# Fitting a nanobody to a halobacterial ArsR regulator

A single glutamate stood out on the target, an ArsR family transcriptional regulator from Halobacteria. It sat in a loop just past a helix, where four residues of the starting nanobody formed hydrogen bonds with it. All structures and outcomes here were computed from models of the interface, and none was measured.

The target sequence: MAGPHTSRLTETFDLLSHPYRRYVLYYLTRESEAVGIDTLAAVIANWDGDGTKTPPGSGRRDVETALRHTHLPKLADAGIVLFGTNADAIEFRATDRFDRILEETARLDGYMQTAPSE

The starting nanobody: QVQLQESGGGLVQPGGSLRLSCAASGFTFSIYEMYWVRQAPEKGLEWVSTISALYGRTYYKDSVKGRFTVSRDNAKNTLYLQMNSLKPEDAAQYYCAKNSIPIGGGNLESLSRGQGTQVTVSS

Computed backbone of the complex, before any changes:
């Protein structure tokens, strides 16, 4: 049977296993302030593209539905994000250990924060 | 069809100033962090500055810090670079650029860029 430390590590990996959850966290930490769900959905919908405008009411709506009903609740239940008094504003709230792990996954995903590499 | 169009380059004397502009279209400008990069003759691309999408956090190459100011106007889909106290070593073709994803460094060669605008600094 796994001990408390093993359970937390497993939970951390589960939280970070889905790219939508990782991309949300990367964007929130980069901007460092509250971000609306509609903006997060647009960011994720554009993650795979070359930056074309978000199509009205298609991929973005599916992403927003997944964020609202699956991914943001999962992050909030773990204490990683907070919904503001307006449920459309999301803040990053993580411990020192989670921040270090997230920073390492960002490096592995190739998302450097300040400058393109040479 | 991402389009980036730089303008505002020109010839200035050392110590002079220029303001570059970049008009953007074909993507959701307001969610993308943006970059200025430059290329001098016989040199590779060089990162100059980064500005984040929503809250406008700015980052600069050390050699331009304090002299250059990047800014953006998300309502006008426009990126700017104010260059003060120009030095001969700042002479280059300047490009505004974006990554294929809204944030993240990537590498310089993979960035989408415009045709650039020439900055020439002559004594």
């Amino acid at each position: 049977m796994a001990g408390p430390h093993t359970s937390r590590l497993t939970e951390t990996f589960d939280l970070l296993s889905h790219p939508y959850r990782r991309y949300v966290l990367y964007y929130l930490t980069r901007e460092s302030e509250a971000v609306g769900i509609d903006t997060l959905a647009a960011v994720i919908a554009n993650w795979d593209g070359d930056g074309t405008k978000t199509p009205p009411g298609s991929g973005r709506r599916d992403v927003e539905t997944a964020l609202r009903h699956t991914h943001l609740p999962k992050l909030a239940d773990a204490g990683i994000v907070l919904f503001g008094t307006n449920a459309d504003a999301i803040e990053f709230r993580a411990t020192d250990r989670f921040d270090r792990i997230l920073e390492e996954t960002a490096r592995l995903d190739g998302y450097m924060q300040t400058a393109p590499s040479e | 069809q991402v389009q980036l169009q730089e303008s505002g380059g020109g010839l200035v004397q050392p110590g002079g100033s220029l303001r570059l502009s970049c008009a953007a279209s074909g993507f959701t400008f307001s969610i993308y962090e943006m970059y200025w990069v430059r290329q001098a003759p016989e040199k590779g691309l060089e990162w100059v500055s980064t500005i984040s999408a929503l809250y406008g956090r700015t980052y600069y190459k050390d050699s331009v810090k304090g002299r250059f100011t990047v800014s953006r106007d998300n309502a006008k889909n426009t990126l700017y670079l104010q260059m003060n106290s120009l030095k001969p070593e700042d002479a280059a073709q300047y490009y505004c650029a974006k990554n294929s994803i809204p944030i993240g460094g990537g590498n310089l060669e993979s960035l989408s860029r415009g045709q650039g605008t020439q900055v020439t600094v002559s004594s």

Numbering ran sequentially along each chain, without an antibody scheme. That glutamate, target Glu31, met the binder's CDR2 loop. CDR1 rested against the target's helices, while CDR3 reached both an aromatic patch and the C-terminal tail.

## Round 1: p.Tyr32His, p.Tyr59Trp, p.Leu111Arg

Together, p.Tyr32His, p.Tyr59Trp and p.Leu111Arg made predicted binding far weaker, so the starting design remained the incumbent. Binder Tyr32 had rested on target Asn46, Tyr59 on target Thr114 and Leu111 on target Pro116. The variant could not be placed reliably. A charged arginine may have suited the nonpolar proline ring poorly, but the three effects could not be separated.

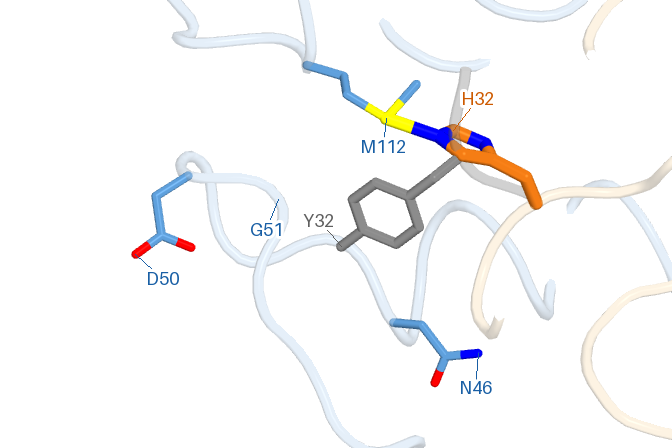
Binder p.Tyr32His near target Asn46, Asp50 and Gly51, with the old side chain gray, the new one orange and target residues blue. In every panel, a dashed line is a polar contact in that particular model; a bond that most other predictions lack is treated as absent in the text.

## Round 2: p.Asn107Tyr, p.Leu111Phe

The variant carrying p.Asn107Tyr and p.Leu111Phe greatly underperformed the incumbent in silico. In CDR3, Asn107 had only grazed target Pro116 and Ser117, while Leu111 lay against that proline. No dependable pose emerged, perhaps because two aromatic rings crowded the target's tail.

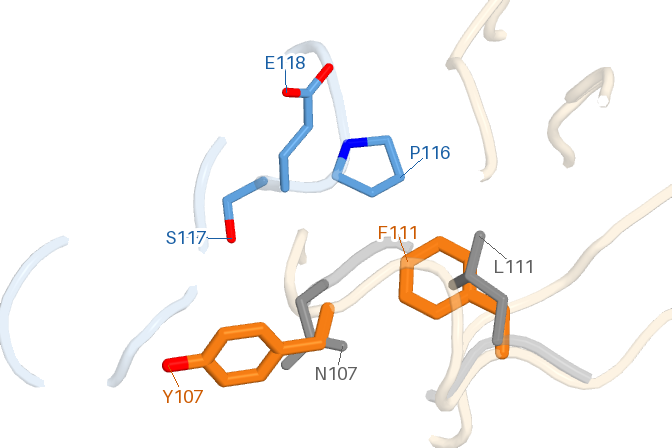
Binder p.Asn107Tyr and p.Leu111Phe, overlaid on the earlier pose beside target Pro116, Ser117 and Glu118.

## Round 3: p.Tyr55Lys, p.Gly104Ile

With p.Tyr55Lys and p.Gly104Ile, the nanobody was expected to be a weaker binder. Tyr55 in CDR2 had covered target Glu31 and Glu33 and hydrogen-bonded to the backbone of target Ala34. Gly104 in CDR3 had brushed target Tyr111 and Met112. The new arrangement was uncertain. Any attraction between lysine and the glutamates seemingly failed to offset losing the ring, enlarging the glycine, or both.

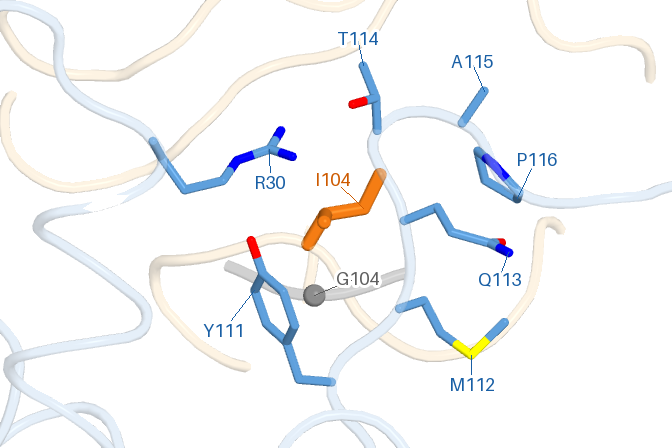
Binder p.Gly104Ile beside target Arg30 and the stretch from Tyr111 to Pro116.

## Round 4: p.Ile101Asn, p.Asn107Thr

The modelled interface improved with p.Ile101Asn and p.Asn107Thr, and both CDR3 mutations were carried forward. Binder Asn101 lay against target Trp47 and Tyr111, as isoleucine had, so this contact did not require a hydrophobic side chain. Binder Thr107 still only skimmed the target's tail, now including Glu118. Such similar contacts did not explain the gain.

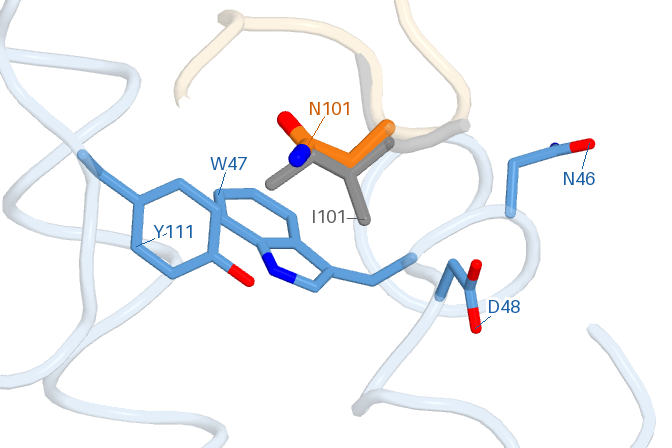
Binder p.Ile101Asn with target Asn46, Trp47, Asp48 and Tyr111.

## Round 5: p.Tyr55Asp, p.Ile103Tyr

Combining p.Tyr55Asp with p.Ile103Tyr was predicted to destabilize the complex severely relative to the new incumbent. Ile103 in CDR3 had nestled among target Tyr26, Tyr27, Trp47 and Tyr111, and binder Tyr55 had covered the target's acidic loop. With no trustworthy pose, two explanations stayed open: aspartate may have repelled the glutamates, and tyrosine may have overfilled the aromatic pocket.

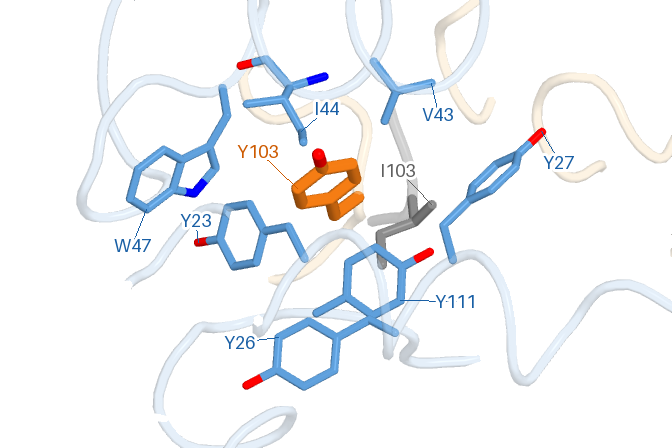
Binder p.Ile103Tyr among target Tyr26, Tyr27, Trp47 and Tyr111.

## Round 6: p.Arg57Asn, p.Ile103Asn

Predicted binding was much weaker after p.Arg57Asn and p.Ile103Asn. Arg57 in CDR2 had hydrogen-bonded to the backbone of target Glu31, while binder Ile103 occupied the aromatic pocket. The model found no convincing placement. Asparagine is close to isoleucine in size, but burying its amide among aromatic rings could have cost hydrogen bonds to water without replacing them.

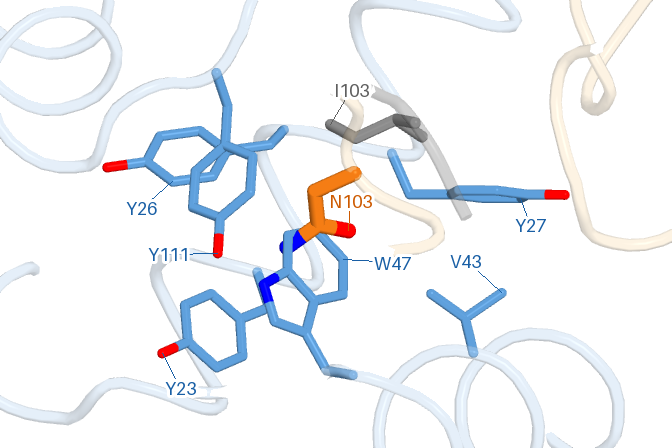
Binder p.Ile103Asn, overlaid on the earlier pose among target Tyr26, Tyr27, Trp47 and Tyr111.

## Round 7: p.Tyr59Asn, p.Ile103Tyr

The pairing of p.Tyr59Asn and p.Ile103Tyr underperformed in silico by a wide margin. It replaced both the CDR2 ring resting on target Thr114 and the isoleucine in the pocket, leaving the binding geometry unresolved. Tyrosine at binder position 103 had now fared badly with two different partners, which cast suspicion on it without isolating it.

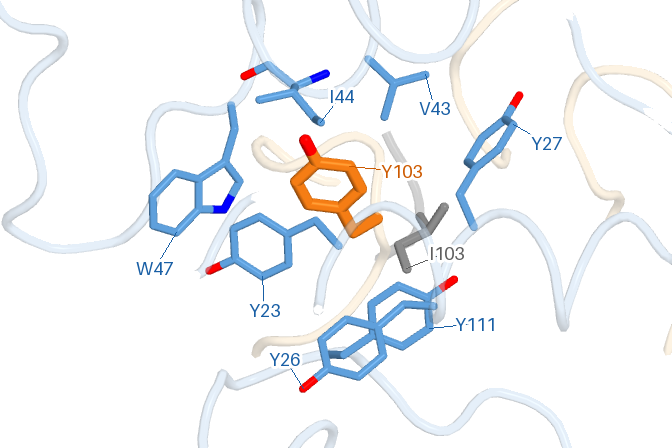
Binder p.Ile103Tyr with target Tyr23, Tyr26, Tyr27, Val43 and Trp47.

## Round 8: p.Ser30Asn, p.Gly105Pro, p.Ser112Lys

A variant with p.Ser30Asn, p.Gly105Pro and p.Ser112Lys outperformed the incumbent in silico and replaced it. In CDR3, Gly105 had scarcely reached target Gly110 and Gln113, whereas Pro105 lay along target Gln113, Thr114, Ala115 and Pro116. Binder positions 30 and 112 made no consistent target contact before or after.

Elsewhere, binder Asn101 gained hydrogen bonds to target Tyr111 and the Asp48 backbone, and binder Glu33 settled against target Arg30, although binder Tyr35 lost its contact with target Pro116. Proline plausibly added surface and stiffened the loop, but it was never tested alone.

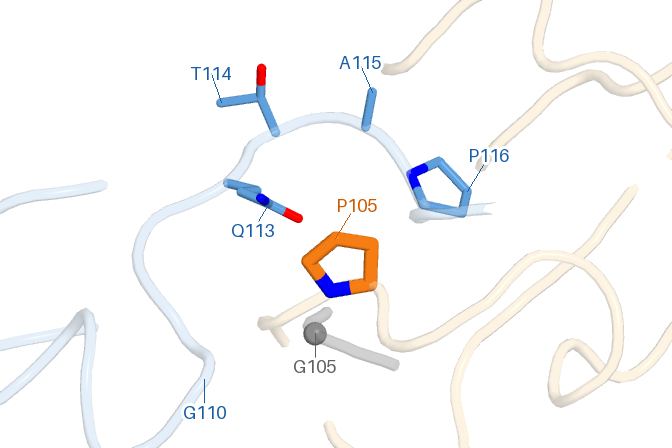
Binder p.Gly105Pro beside target Gly110 and Gln113 through Pro116.

## Round 9: p.Thr50Val, p.Thr107Ser

Under p.Thr50Val and p.Thr107Ser, the modelled interface deteriorated. Thr50 in CDR2 had hydrogen-bonded to the backbone of target Thr114. Valine, similar in shape but lacking the hydroxyl, made only glancing contacts, and binder Ser107 had no steady hold on the tail. The backbone-to-backbone bond between binder Gly106 and target Ser117 also disappeared, and binder Tyr59 shifted from target Thr114 to Pro116. The lost hydroxyl may have helped keep the tail aligned.

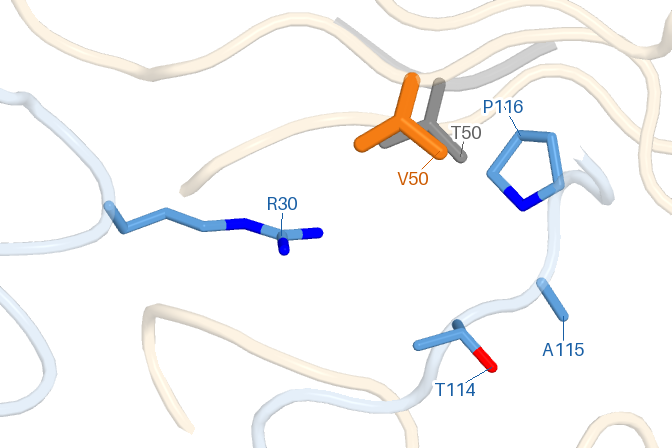
Binder p.Thr50Val near target Arg30, Thr114, Ala115 and Pro116.

## Round 10: p.Leu54Met, p.Gly106Leu

A far weaker binder was expected from p.Leu54Met and p.Gly106Leu. Leu54 in CDR2 had fitted among target Tyr27, Glu31, Val35 and Thr39, while Gly106 in CDR3 held target Ser117 through its backbone. The variant's position was too uncertain to interpret. Methionine may have fitted less snugly than branched leucine, or the added bulk at binder position 106 may have obstructed the tail.

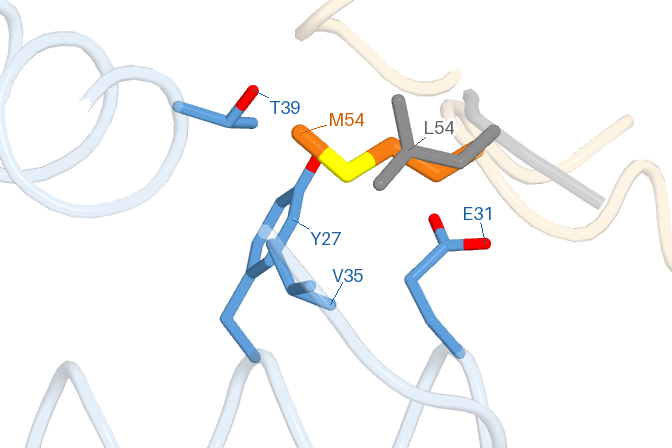
Binder p.Leu54Met, overlaid on the earlier pose among target Tyr27, Glu31, Val35 and Thr39.

## Round 11: p.Asn101Gln, p.Gly106Ser, p.Leu111Phe

The CDR3 mutations p.Asn101Gln, p.Gly106Ser and p.Leu111Phe were predicted to destabilize the complex greatly. Binder Gln101, one methylene longer, still leaned on target Trp47 but lost the hydrogen bonds to target Asp48 and Tyr111. Binder Ser106 gave up glycine's bonds to target Ser117, and binder Phe111 met target Thr114 instead of Pro116. Binder Ile31 and Thr50 also lost hydrogen bonds, suggesting that the disturbance spread beyond CDR3.

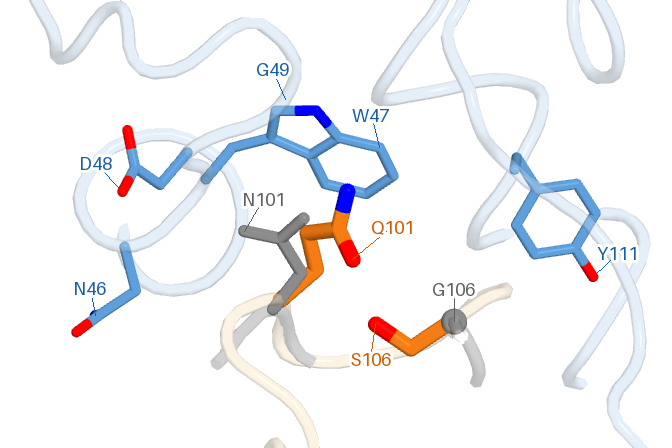
Binder p.Asn101Gln and p.Gly106Ser with target Trp47, Asp48 and Tyr111.

## Round 12: p.Leu54Tyr, p.Tyr55Thr, p.Arg57Tyr

Changing CDR2 through p.Leu54Tyr, p.Tyr55Thr and p.Arg57Tyr left predicted binding far weaker. All three original residues had hydrogen-bonded with target Glu31, two through their own backbones. No credible pose remained. Backbone bonds can survive substitution, but the reshaped side chains may have kept the loop from sitting close enough.

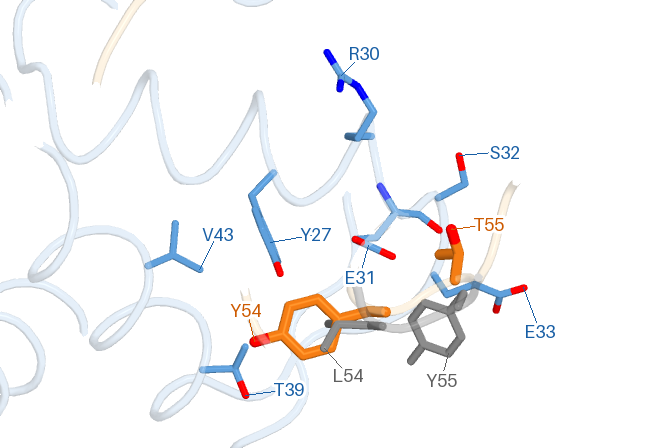
Binder p.Leu54Tyr and p.Tyr55Thr, overlaid on the earlier pose near target Tyr27, Glu31, Glu33 and Thr39.

## Round 13: p.Tyr55Arg, p.Ile103Phe

With p.Tyr55Arg and p.Ile103Phe, the design underperformed heavily in silico. Binder Tyr55 had lain over target Glu31 and Glu33, and binder Ile103 against target Tyr26, Tyr27 and Tyr111. Their replacements could not be located with confidence. Complementary charge and retained hydrophobicity were not enough in combination, so shape probably mattered at one or both sites.

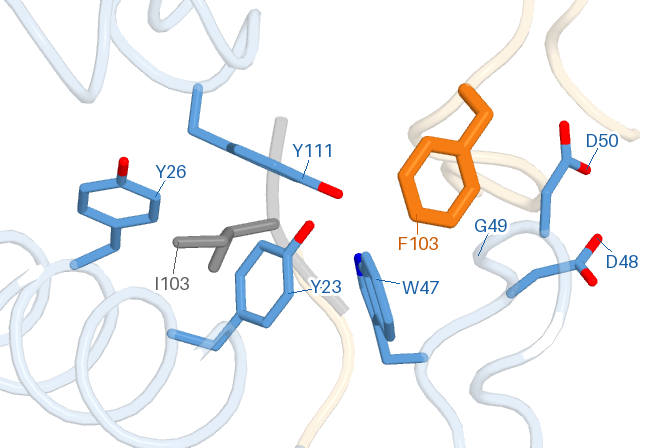
Binder p.Ile103Phe, overlaid on the earlier pose near target Tyr23, Tyr26, Trp47 and Tyr111.

## Round 14: p.Gly106Asn, p.Thr107Asn

The modelled interface deteriorated with p.Gly106Asn and p.Thr107Asn. Binder Asn106 merely brushed the tail where glycine had hydrogen-bonded to target Ser117, and binder position 107 lost its light contacts. Neighbouring Pro105 no longer rested on target Gln113 or Ala115. As in rounds 10 and 11, a side chain at binder position 106 may have hindered the close approach that glycine allowed.

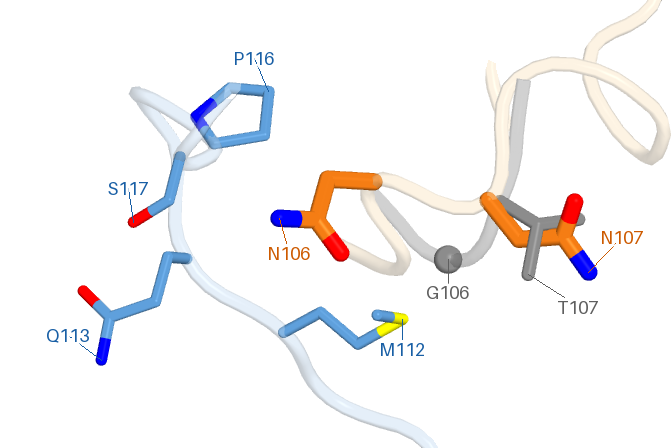
Binder p.Gly106Asn and p.Thr107Asn near target Met112, Gln113, Pro116 and Ser117, with the old binder overlaid on the new pose.

## Round 15: p.Arg57Asn, p.Asn101Ser

Predicted binding was stronger with p.Arg57Asn and p.Asn101Ser, and both were kept. Binder Asn57 hydrogen-bonded to the backbone of target Arg30, replacing arginine's contacts with target Glu31 and Ser32. Binder Ser101 lost asparagine's contacts with target Tyr111, retained those with Trp47 and the Asp48 backbone, and added a bond to the Asp48 side chain.

CDR1 gained contacts too, through Phe27 and Thr28 with target Gly51 and through Tyr32 with the backbone of target Asn46. The smaller serine may have let this target loop settle closer, although neither mutation was isolated. The presence of p.Arg57Asn here also pointed to p.Ile103Asn as the likelier problem in round 6.

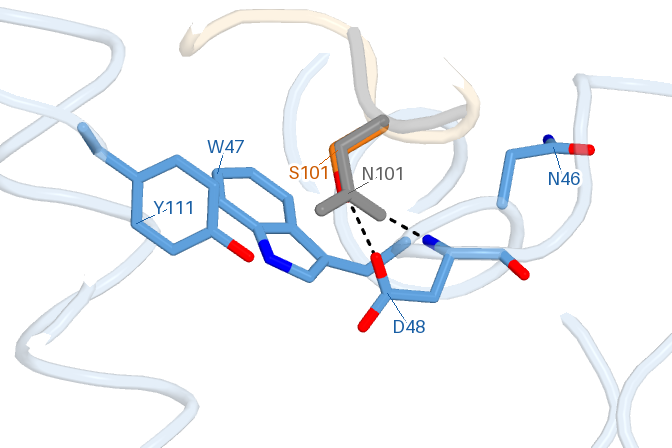
Binder p.Asn101Ser with target Asn46, Trp47, Asp48 and Tyr111.

## The mutations carried forward

The round 15 design was the best overall and far outperformed the start in silico. It carried p.Ser30Asn, p.Arg57Asn, p.Ile101Ser, p.Gly105Pro, p.Asn107Thr and p.Ser112Lys. In its confidently predicted interface, binder Lys98 and Lys112 also formed salt bridges with target Asp50.

The final nanobody: QVQLQESGGGLVQPGGSLRLSCAASGFTFNIYEMYWVRQAPEKGLEWVSTISALYGNTYYKDSVKGRFTVSRDNAKNTLYLQMNSLKPEDAAQYYCAKNSSPIGPGTLESLKRGQGTQVTVSS

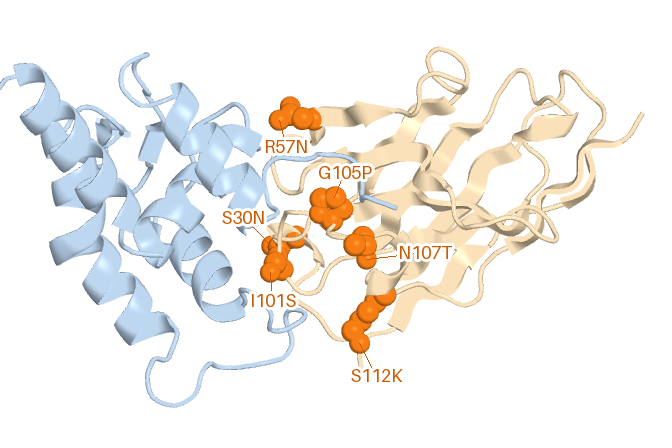
The whole final complex, with the target pale blue, the binder pale orange and side chains that differ from the start as orange spheres.

## What the predictions favored

At the target's aromatic pocket, the predictions favored a branched, nonpolar isoleucine at binder position 103, with a small polar residue at 101 bonding to target Asp48. Around target Glu31, they favored the binder's aliphatic Leu54 and aromatic Tyr55, with binder Glu33 pairing with target Arg30 nearby. Along the target's tail, the preferred designs offered a hydroxyl at binder position 50, proline at 105, glycine at 106 and leucine at 111.

The predictions argued against aromatic or polar replacements at binder position 103, charge at 55, side chains at 106, and aromatic or charged residues at 111. Because every mutation came with others, each of these preferences remained an inference.